User: How can a nanobody grip a site made mostly of loops, where aromatic rings that need covering sit beside charged and polar groups that need partners? The target is a CBM35 domain-containing protein from Kribbella.

Target sequence: MSAVRVVAGLALQVFLHGWMNGSRHLYVADVGWANDYPVVRGSRVRTEAERGMLNNCRVRTGAAGASQGAVAAYIDFPDSWVQNSVYAPVAGSYTLYVGYANGTSTTGTHGVVVNGNNQGVVSYPLTGWDNWREASTSITLAAGWNTVRLTKGDSYTEVDYLESQ

Starting nanobody: QVQLVESGGGLVQAGGSLRLSCAASGSISSMDRMGWYRQAPGKQRDFLAVIESDGDTHYADSVKGRFTISRDNAKNTAYLQMNSLKVEDTAVYYCAALRRGPGYSFYWGQGTQVTVSS

Predicted starting complex, target first:
């Protein structure tokens, strides 16, 4: 249990109730803030890929079944990427989830770059176009706002959203 | 097999203009995307411009307003009009193109030298 707080520093903690062996327990969790919304460790935060920054790629509208009906498409030139801001209440390891469709003939990939640092790839098994599924990989985030960039990989998989947890 | 052949490079004085061409030979169908990159000695290959089959374009900030990309789909050819050239535009200029299908095929040209003298 955290015993120290900075009142003037706007440090906020959330008290969580849980059950263990038939009794209630009080837990304390630190709260971060993303665009005036409280965020605790473990929540999934979604960012629509088409509403991020795009480089040498474009938004495809009319994507049936995609979140908001639009996706980031054509991430297929050497300098192509899509980038979103992702909030982490504390530094650490998070799971990056990517909403995607892969209607090509092979498993696709994108490179994953966090705050300018290469953190490997995310892989996209075949789904068929407009058959949206979710892929995942592990990433390391700093506390606060992070940039998460998906770069050109082995295919031209379309991206619906990014989420971290 | 598809080949990209660049032409139009050479020596030009600062403030001058050049027009580069990139013809995609060996392909029956038009390319989906065609673009231009450049590489100065000791530097990474940098993006300059890209044009879609429908004519939509995108430019690097460093050349926006000076360079214009265009294409002729019937000739399967892309062009880069370079105006107000500067010494720092000296580089090997590479054509890039791709064609989509169930997979995709991406191609580089061999490059053409552009040298801008003061």
């Amino acid at each position: 249990m955290s015993a120290v707080r900075v009142v003037a520093g706007l440090a906020l903690q959330v008290f969580l109730h849980g059950w263990m062996n038939g009794s209630r327990h009080l837990y304390v969790a630190d709260v971060g803030w993303a665009n005036d919304y409280p965020v605790v460790r473990g929540s999934r935060v979604r960012t629509e890929a088409e509403r991020g920054m795009l480089n040498n790629c474009r938004v495809r509208t009319g994507a049936a079944g995609a979140s908001q009906g639009a996706v980031a498409a054509y991430i297929d030139f050497p300098d192509s990427w899509v980038q979103n801001s992702v909030y982490a209440p504390v530094a650490g390891s998070y799971t990056l989830y990517v909403g995607y469709a892969n209607g090509t003939s092979t498993t696709g990939t994108h490179g994953v770059v966090v705050n300018g640092n290469n953190q490997g790839v995310v892989s996209y098994p075949l789904t068929g176009w407009d058959n949206w599924r979710e892929a995942s990989t592990s990433i390391t985030l700093a506390a606060g706002w992070n940039t998460v960039r998906l770069t050109k990989g082995d295919s031209y998989t379309e991206v619906d959203y990014l989420e971290s947890q | 097999q598809v080949q990209l052949v660049e032409s139009g490079g050479g020596l030009v004085q600062a403030g001058g203009s050049l027009r580069l061409s990139c013809a995609a030979s060996g392909s029956i169908s038009s390319m989906d995307r065609m673009g231009w990159y450049r590489q100065a000695p000791g530097k990474q290959r940098d993006f300059l411009a890209v044009i879609e089959s429908d004519g939509d374009t995108h430019y690097a900030d460093s050349v926006k307003g000076r360079f214009t990309i265009s294409r002729d789909n019937a000739k399967n050819t892309a062009y880069l009009q370079m105006n107000s050239l500067k010494v720092e535009d000296t580089a090997v200029y590479y054509c890039a193109a791709l064609r989509r299908g169930p997979g995709y095929s991406f191609y580089w040209g061999q490059g053409t030298q552009v040298t801008v003298s003061s």

Model: It has to supply both kinds of chemistry close together. The target presents Phe77 and Pro78 between the acidic Asp76 and Asp79, along with Tyr74, Tyr156 and the basic Arg58. Numbering runs sequentially along each chain, without an antibody scheme. All structures and outcomes here are computed predictions, untested by experiment.

User: Might G101S+Y104T be expected to bind the target more poorly?

Model: Yes, poorer binding is expected. In the starting CDR3, Gly101 grazes target Tyr156, while Tyr104 rests against target Ser155 and Tyr156. The variant has no reliable placement. Threonine may be too short to replace the ring, and serine may restrict the loop, but their effects cannot be separated.

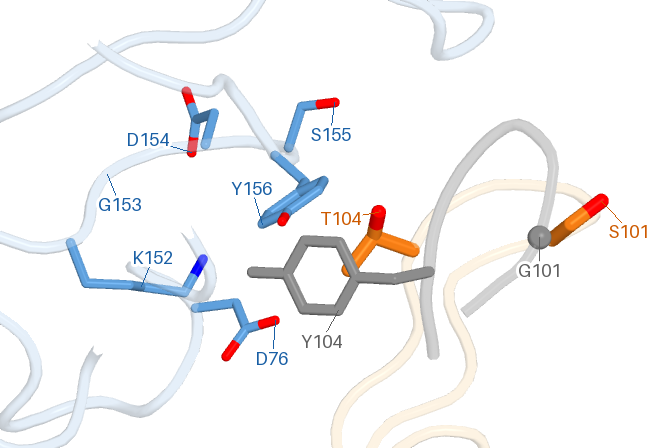
G101S+Y104T near target Ser155 and Tyr156, with old side chains gray, new ones orange and target residues blue. Throughout, dashed lines are the polar contacts of just the one model drawn; the description keeps to bonds found in a majority of the models.

User: Does R33L lose or gain affinity relative to the best design so far?

Model: It loses a great deal of predicted affinity. Arg33 in CDR1 forms a salt bridge with target Asp76, lies against Phe77, and hydrogen-bonds to Asn56 and the backbones of Asn56 and Tyr74. Leucine's side chain can do none of the polar work, which probably explains why no dependable complex emerges.

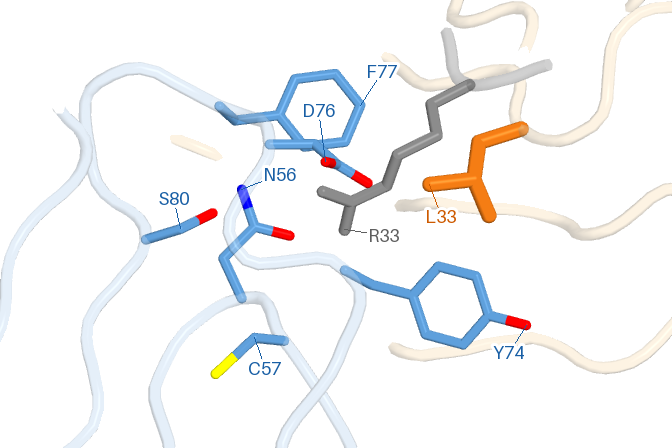
R33L beside target Asn56, Tyr74, Asp76 and Phe77.

User: Explain briefly how Y104V+F106L changes binding.

Model: It erodes predicted binding. In CDR3, Val104 still meets target Ser155 and Tyr156, and Leu106 still meets Phe77 and Pro78. Binder Pro102 gains a backbone hydrogen bond to target Ser105, while binder Glu52 loses touch with Arg58. The smaller side chains may cover the same surfaces less fully than the rings.

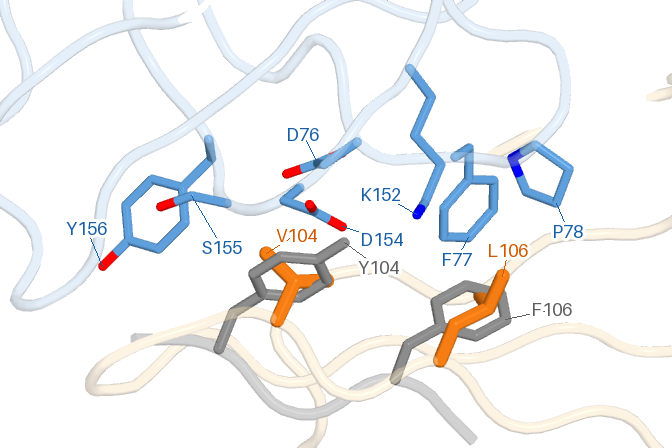
Y104V+F106L with target Phe77, Pro78, Ser155 and Tyr156.

User: For E52R+D56E, which way does binding move, if at all?

Model: Steeply downward in the prediction, with no trustworthy binding arrangement. In the starting CDR2, Glu52 lies against target Arg58 and Asp56 forms a salt bridge with it. Arginine at 52 plausibly repels that positive charge, though the longer acid at 56 could also contribute.

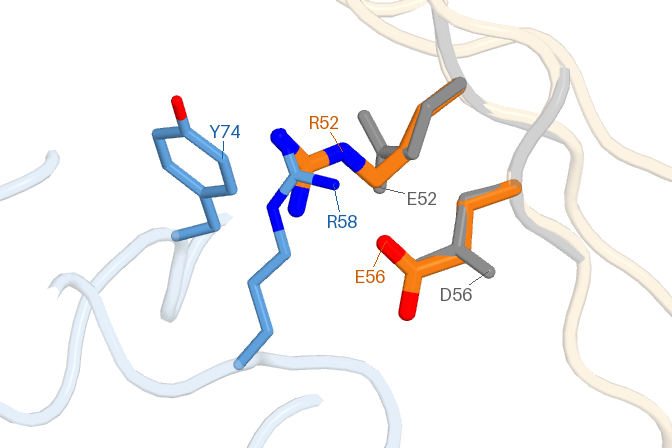
E52R+D56E laid onto the earlier design's pose, near target Arg58 and Tyr74.

User: True or false: G35D+F106K would favor binding over the best design so far.

Model: False; it is predicted to disfavor binding strongly. Gly35 in CDR1 just brushes target Phe77, and binder Phe106 covers Phe77 and Pro78. The variant's placement is uncertain, but both substitutions would bring charge to a nonpolar patch, where shedding water is costly.

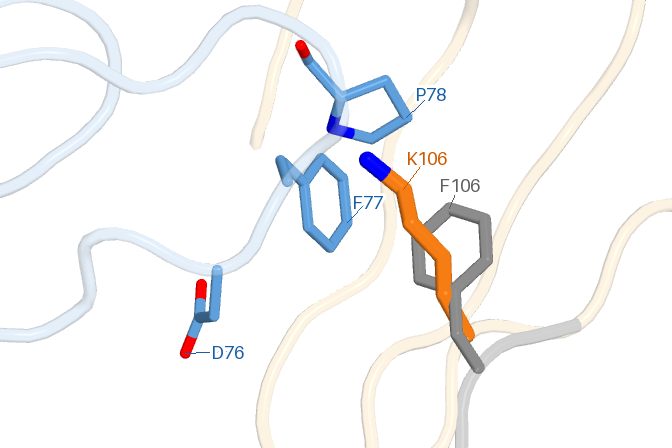
F106K laid onto the earlier design's pose, beside target Asp76, Phe77 and Pro78.

User: State how R33I+F106V alters the interaction.

Model: The modelled interaction is greatly diminished, and no clear pose remains. Isoleucine cannot reproduce binder Arg33's polar bonds to target Asn56, Tyr74 and Asp76, and valine offers target Phe77 and Pro78 less surface than phenylalanine. Either loss could matter.

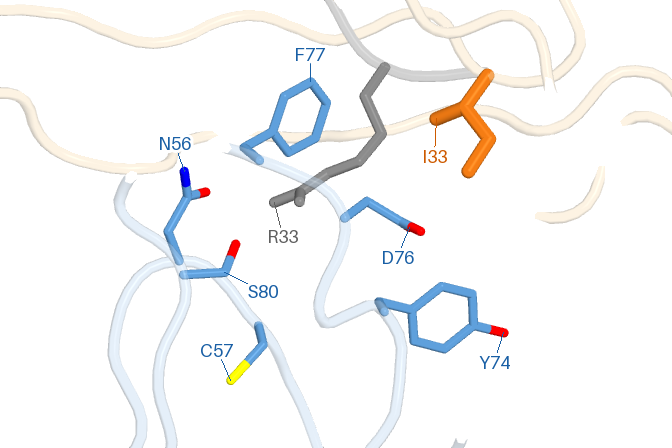
R33I among target Asn56, Tyr74, Asp76 and Phe77.

User: Might R100T be expected to bind more poorly?

Model: Yes, much poorer binding is expected. Arg100 in CDR3 lies against target Tyr74 and Tyr156, and its long chain and flat, charged tip suit aromatic neighbors. Threonine, which yields no convincing complex, probably lacks the reach.

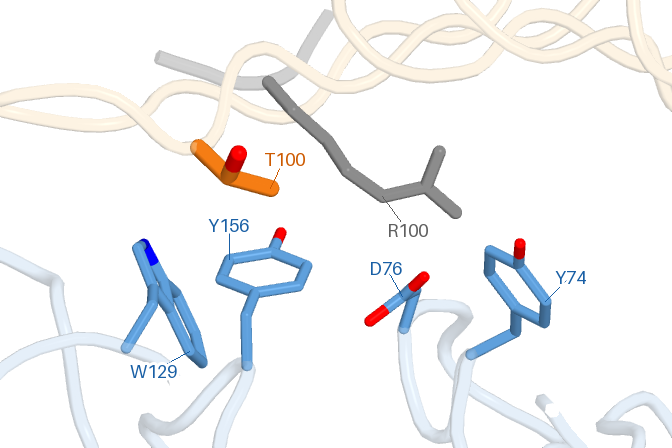
R100T near target Tyr74, Trp129 and Tyr156.

User: Does A97Y+P102Q gain or lose affinity?

Model: It is predicted to lose affinity heavily. In the starting CDR3, Ala97 only skims target Phe77, and Pro102 hydrogen-bonds to target Ser105, backbone to backbone. The variant cannot be placed reliably. Tyrosine may crowd its surroundings, or losing proline may loosen the loop; this round cannot say which.

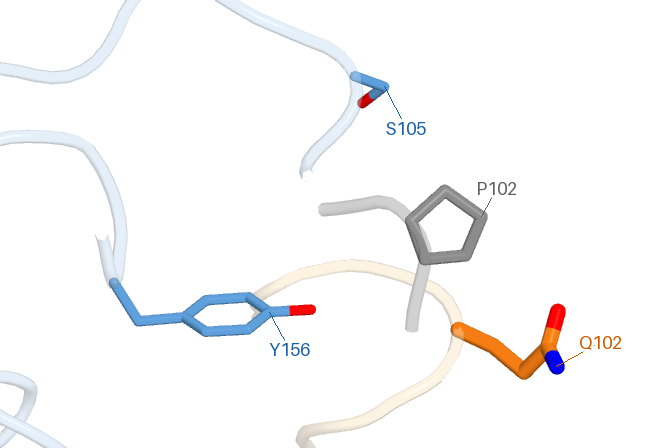
P102Q laid onto the earlier design's pose, near target Ser105 and Tyr156.

User: What does F106I do to binding?

Model: It severely erodes predicted binding. Binder Phe106 sits against target Phe77 and Pro78, whereas isoleucine leaves the pose unresolved. Leucine keeps those contacts in the Y104V+F106L round, so shape seems to matter beyond hydrophobicity, and branching next to the backbone may fit badly.

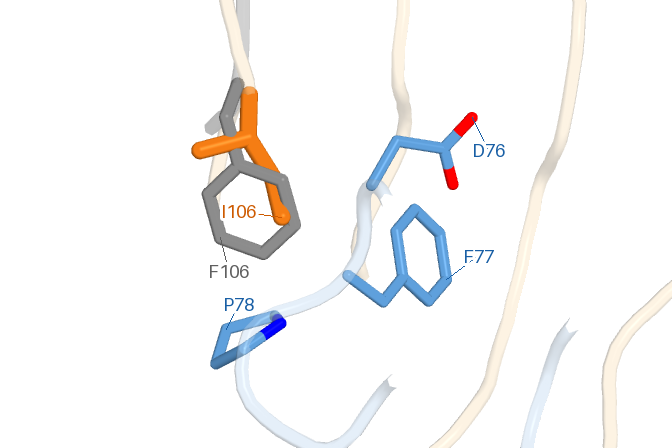
F106I beside target Asp76, Phe77 and Pro78.

User: Indicate the direction of any change in binding with G103R.

Model: Downward: computed binding deteriorates. Gly103 in CDR3 makes only glancing contact with target Thr104 and Ser105, and the variant has no settled placement. These contacts do not explain the loss, though arginine's bulk or charge may be awkward here.

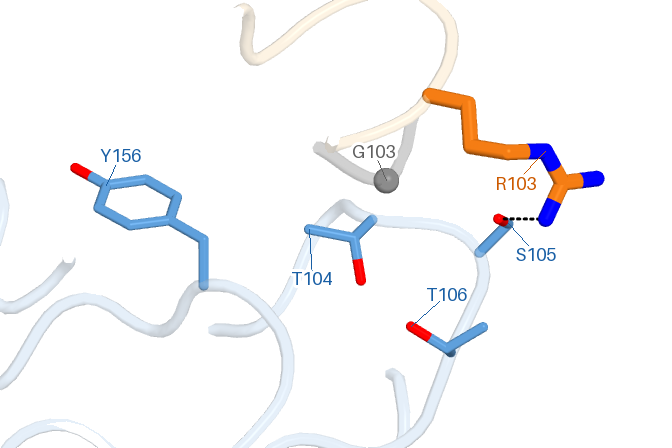
G103R near target Thr104, Ser105 and Thr106.

User: True or false: L98K+R100Y would favor binding.

Model: False; it is expected to disfavor binding greatly. Leu98 in CDR3 contacts target Asp76 and Phe77, and binder Arg100 contacts Tyr74 and Tyr156. No credible pose emerges for the pair. Lysine might pair with Asp76 but would also put charge beside Phe77, and the tyrosine's share of the loss is unknown.

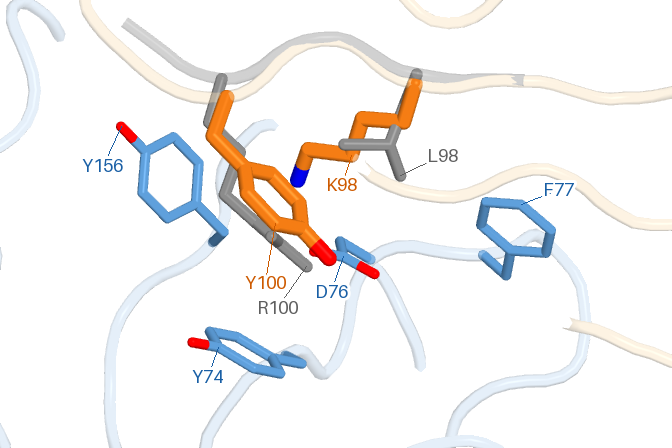
L98K+R100Y laid onto the earlier design's pose, with target Tyr74, Asp76, Phe77 and Tyr156.

User: How does R33Y alter the interaction?

Model: The predicted interaction is sharply diminished, with no well-defined complex. Tyrosine offers a ring and a hydroxyl, but cannot replace binder Arg33's salt bridge to target Asp76 or its spread of hydrogen bonds. Together with the leucine and isoleucine rounds, this suggests that packing alone is insufficient here.

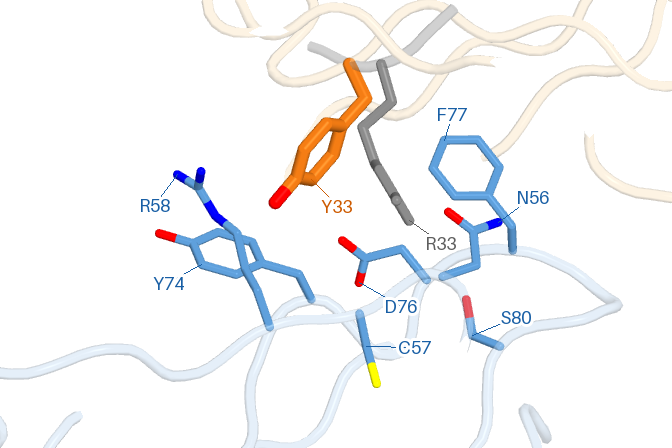
R33Y among target Asn56, Tyr74, Asp76 and Phe77.

User: Would F106W be expected to bind more poorly?

Model: Yes, far poorer binding is expected. Tryptophan keeps the aromatic character that binder Phe106 brings to target Phe77 and Pro78, yet the variant finds no reliable fit. Its fused rings may be too large for the space.

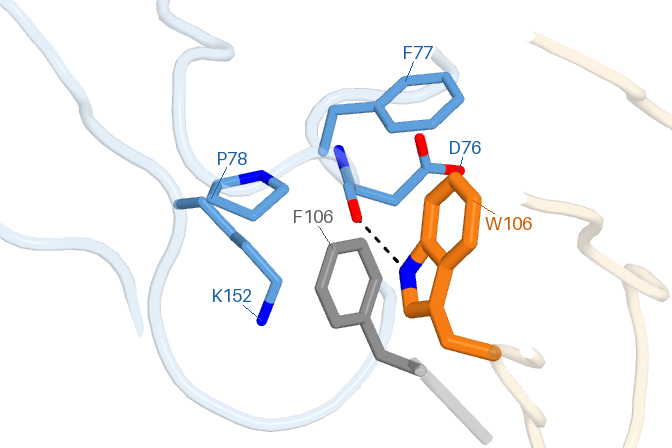
F106W near target Phe77, Pro78 and Lys152.

User: Does F106Y lose or gain affinity?

Model: It loses much of its predicted affinity, and its pose is uncertain. The only addition to the ring that covers target Phe77 and Pro78 is a hydroxyl, which may clash or be buried without a partner.

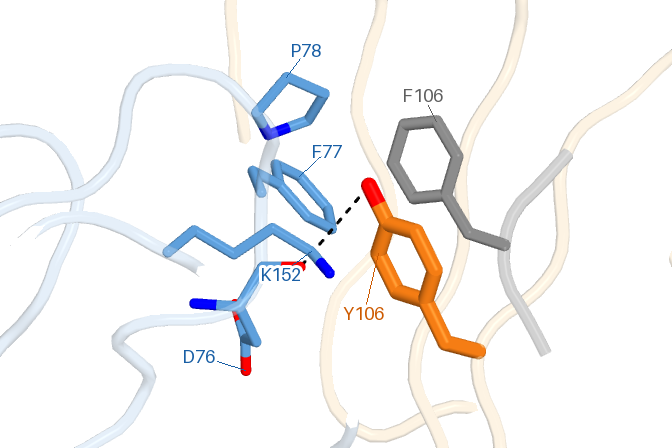
F106Y beside target Asp76, Phe77 and Pro78.

User: Explain briefly how A96G changes binding.

Model: It erodes modelled binding drastically, so the starting nanobody remains the best design so far. Ala96, at the base of CDR3, touches target Phe77. Glycine removes that methyl group and frees the backbone, either of which could explain why the variant has no dependable placement.

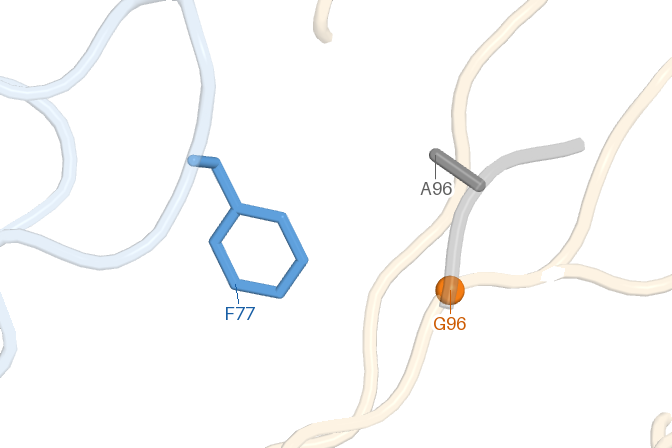
A96G next to target Phe77.

User: For L98F+G103Q, which way does binding move, if at all?

Model: Steeply upward: predicted binding improves, and both substitutions are carried forward. Binder Phe98 keeps leucine's contacts with target Asp76 and Phe77 and also reaches Tyr156. Binder Gln103 hydrogen-bonds to target Ser105, which glycine only brushes. Elsewhere, binder Arg33 gains packing against Asp76 and binder Tyr104 against Lys152, while framework Tyr37 loses contact with Pro78. The larger ring may bridge the target's aromatic patches while the amide steadies the loop, but neither substitution can be credited alone.

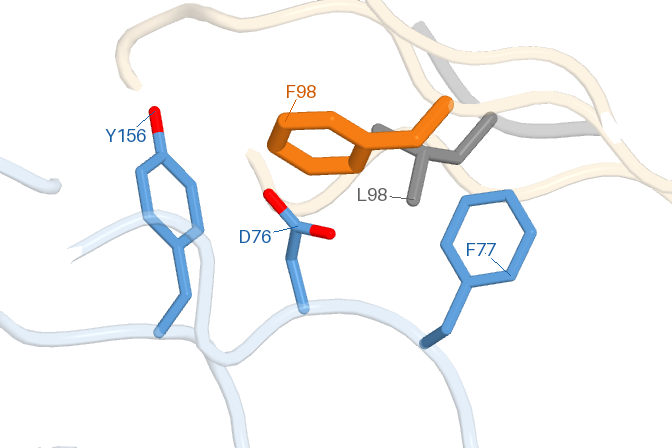
L98F with target Asp76, Phe77 and Tyr156.

User: True or false: relative to the best design so far, F98P+R100Y would favor binding.

Model: False; it is predicted to disfavor binding, so neither is kept. Binder Pro98 still touches target Asp76 and Phe77 but loses Tyr156. In the best design so far, binder Arg100 lies against target Trp129 and Tyr156 and forms a salt bridge with Glu158. Tyr100 instead contacts Tyr74, Asp76 and Tyr156, with a hydrogen bond to Asp76. Binder Tyr37 regains Pro78, and binder Arg33 loses its packing against Asp76. The new contacts apparently do not repay the lost ring and charge pair.

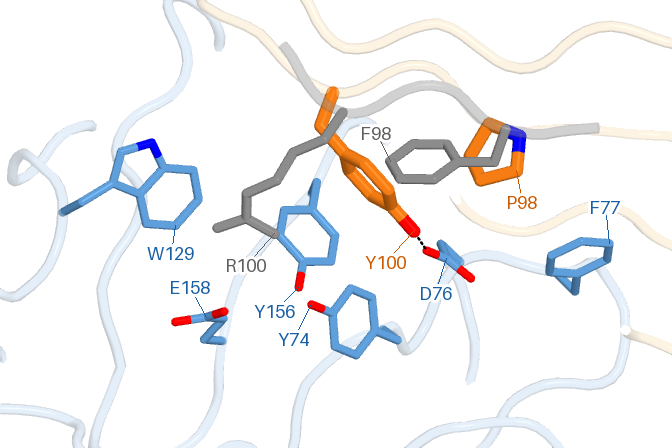
F98P+R100Y among target Tyr74, Asp76, Phe77, Trp129, Tyr156 and Glu158.

User: State how E52D alters the interaction.

Model: The predicted interaction is enhanced, and the substitution is kept. Binder Glu52 merely rests against target Arg58, whereas Asp52 forms a salt bridge with it. Binder Asp56 also gains packing against Arg58, although binder Arg33 loses its hydrogen bond to the backbone of target Asn56. The shorter side chain probably positions the same charge better.

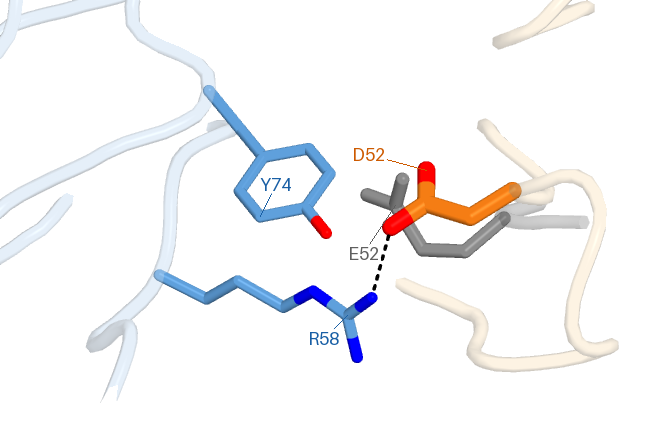
E52D beside target Arg58 and Tyr74.

User: Which design comes out best overall?

Model: The one carrying E52D+L98F+G103Q, which is predicted to bind far better than the start and has a confidently modelled interface.

Final sequence: QVQLVESGGGLVQAGGSLRLSCAASGSISSMDRMGWYRQAPGKQRDFLAVIDSDGDTHYADSVKGRFTISRDNAKNTAYLQMNSLKVEDTAVYYCAAFRRGPQYSFYWGQGTQVTVSS

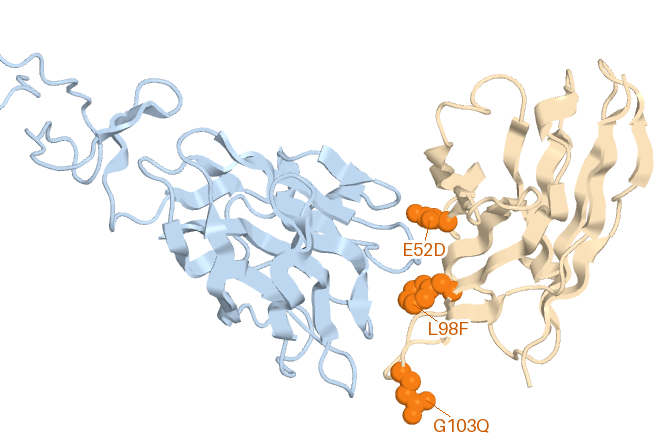
The whole final complex, with the target pale blue, the binder pale orange and the side chains of E52D+L98F+G103Q as orange spheres.

User: What does this target want from a binder?

Model: The predictions favor a closely fitted, largely nonpolar cover over target Phe77 and Pro78, supplied by binder Phe98 and Phe106 with Tyr37, Val50 and Trp108. Phenylalanine fares best of everything tried at 106, and at 98 it also reaches target Tyr156.

Around that cover, they favor matched charges: binder Arg33 pairing with target Asp76 while hydrogen-bonding to Asn56 and Tyr74, and binder Asp52, Asp54 and Asp56 gathered around target Arg58. In CDR3, they favor the long Arg100 and aromatic Tyr104 against target Tyr156, and Pro102's backbone against target Ser105. Binder Gln103 is supported only in combination with Phe98, and its hydrogen bond does not appear in the final model.

On the binder, the predictions argue against uncharged replacements for Arg33, threonine at 100, glycine at 96, arginine at 103, and even conservative changes to Phe106. Less certainly, because the evidence comes from paired substitutions, they also discourage adding charge to the nonpolar cover or facing target Arg58 with another positive side chain.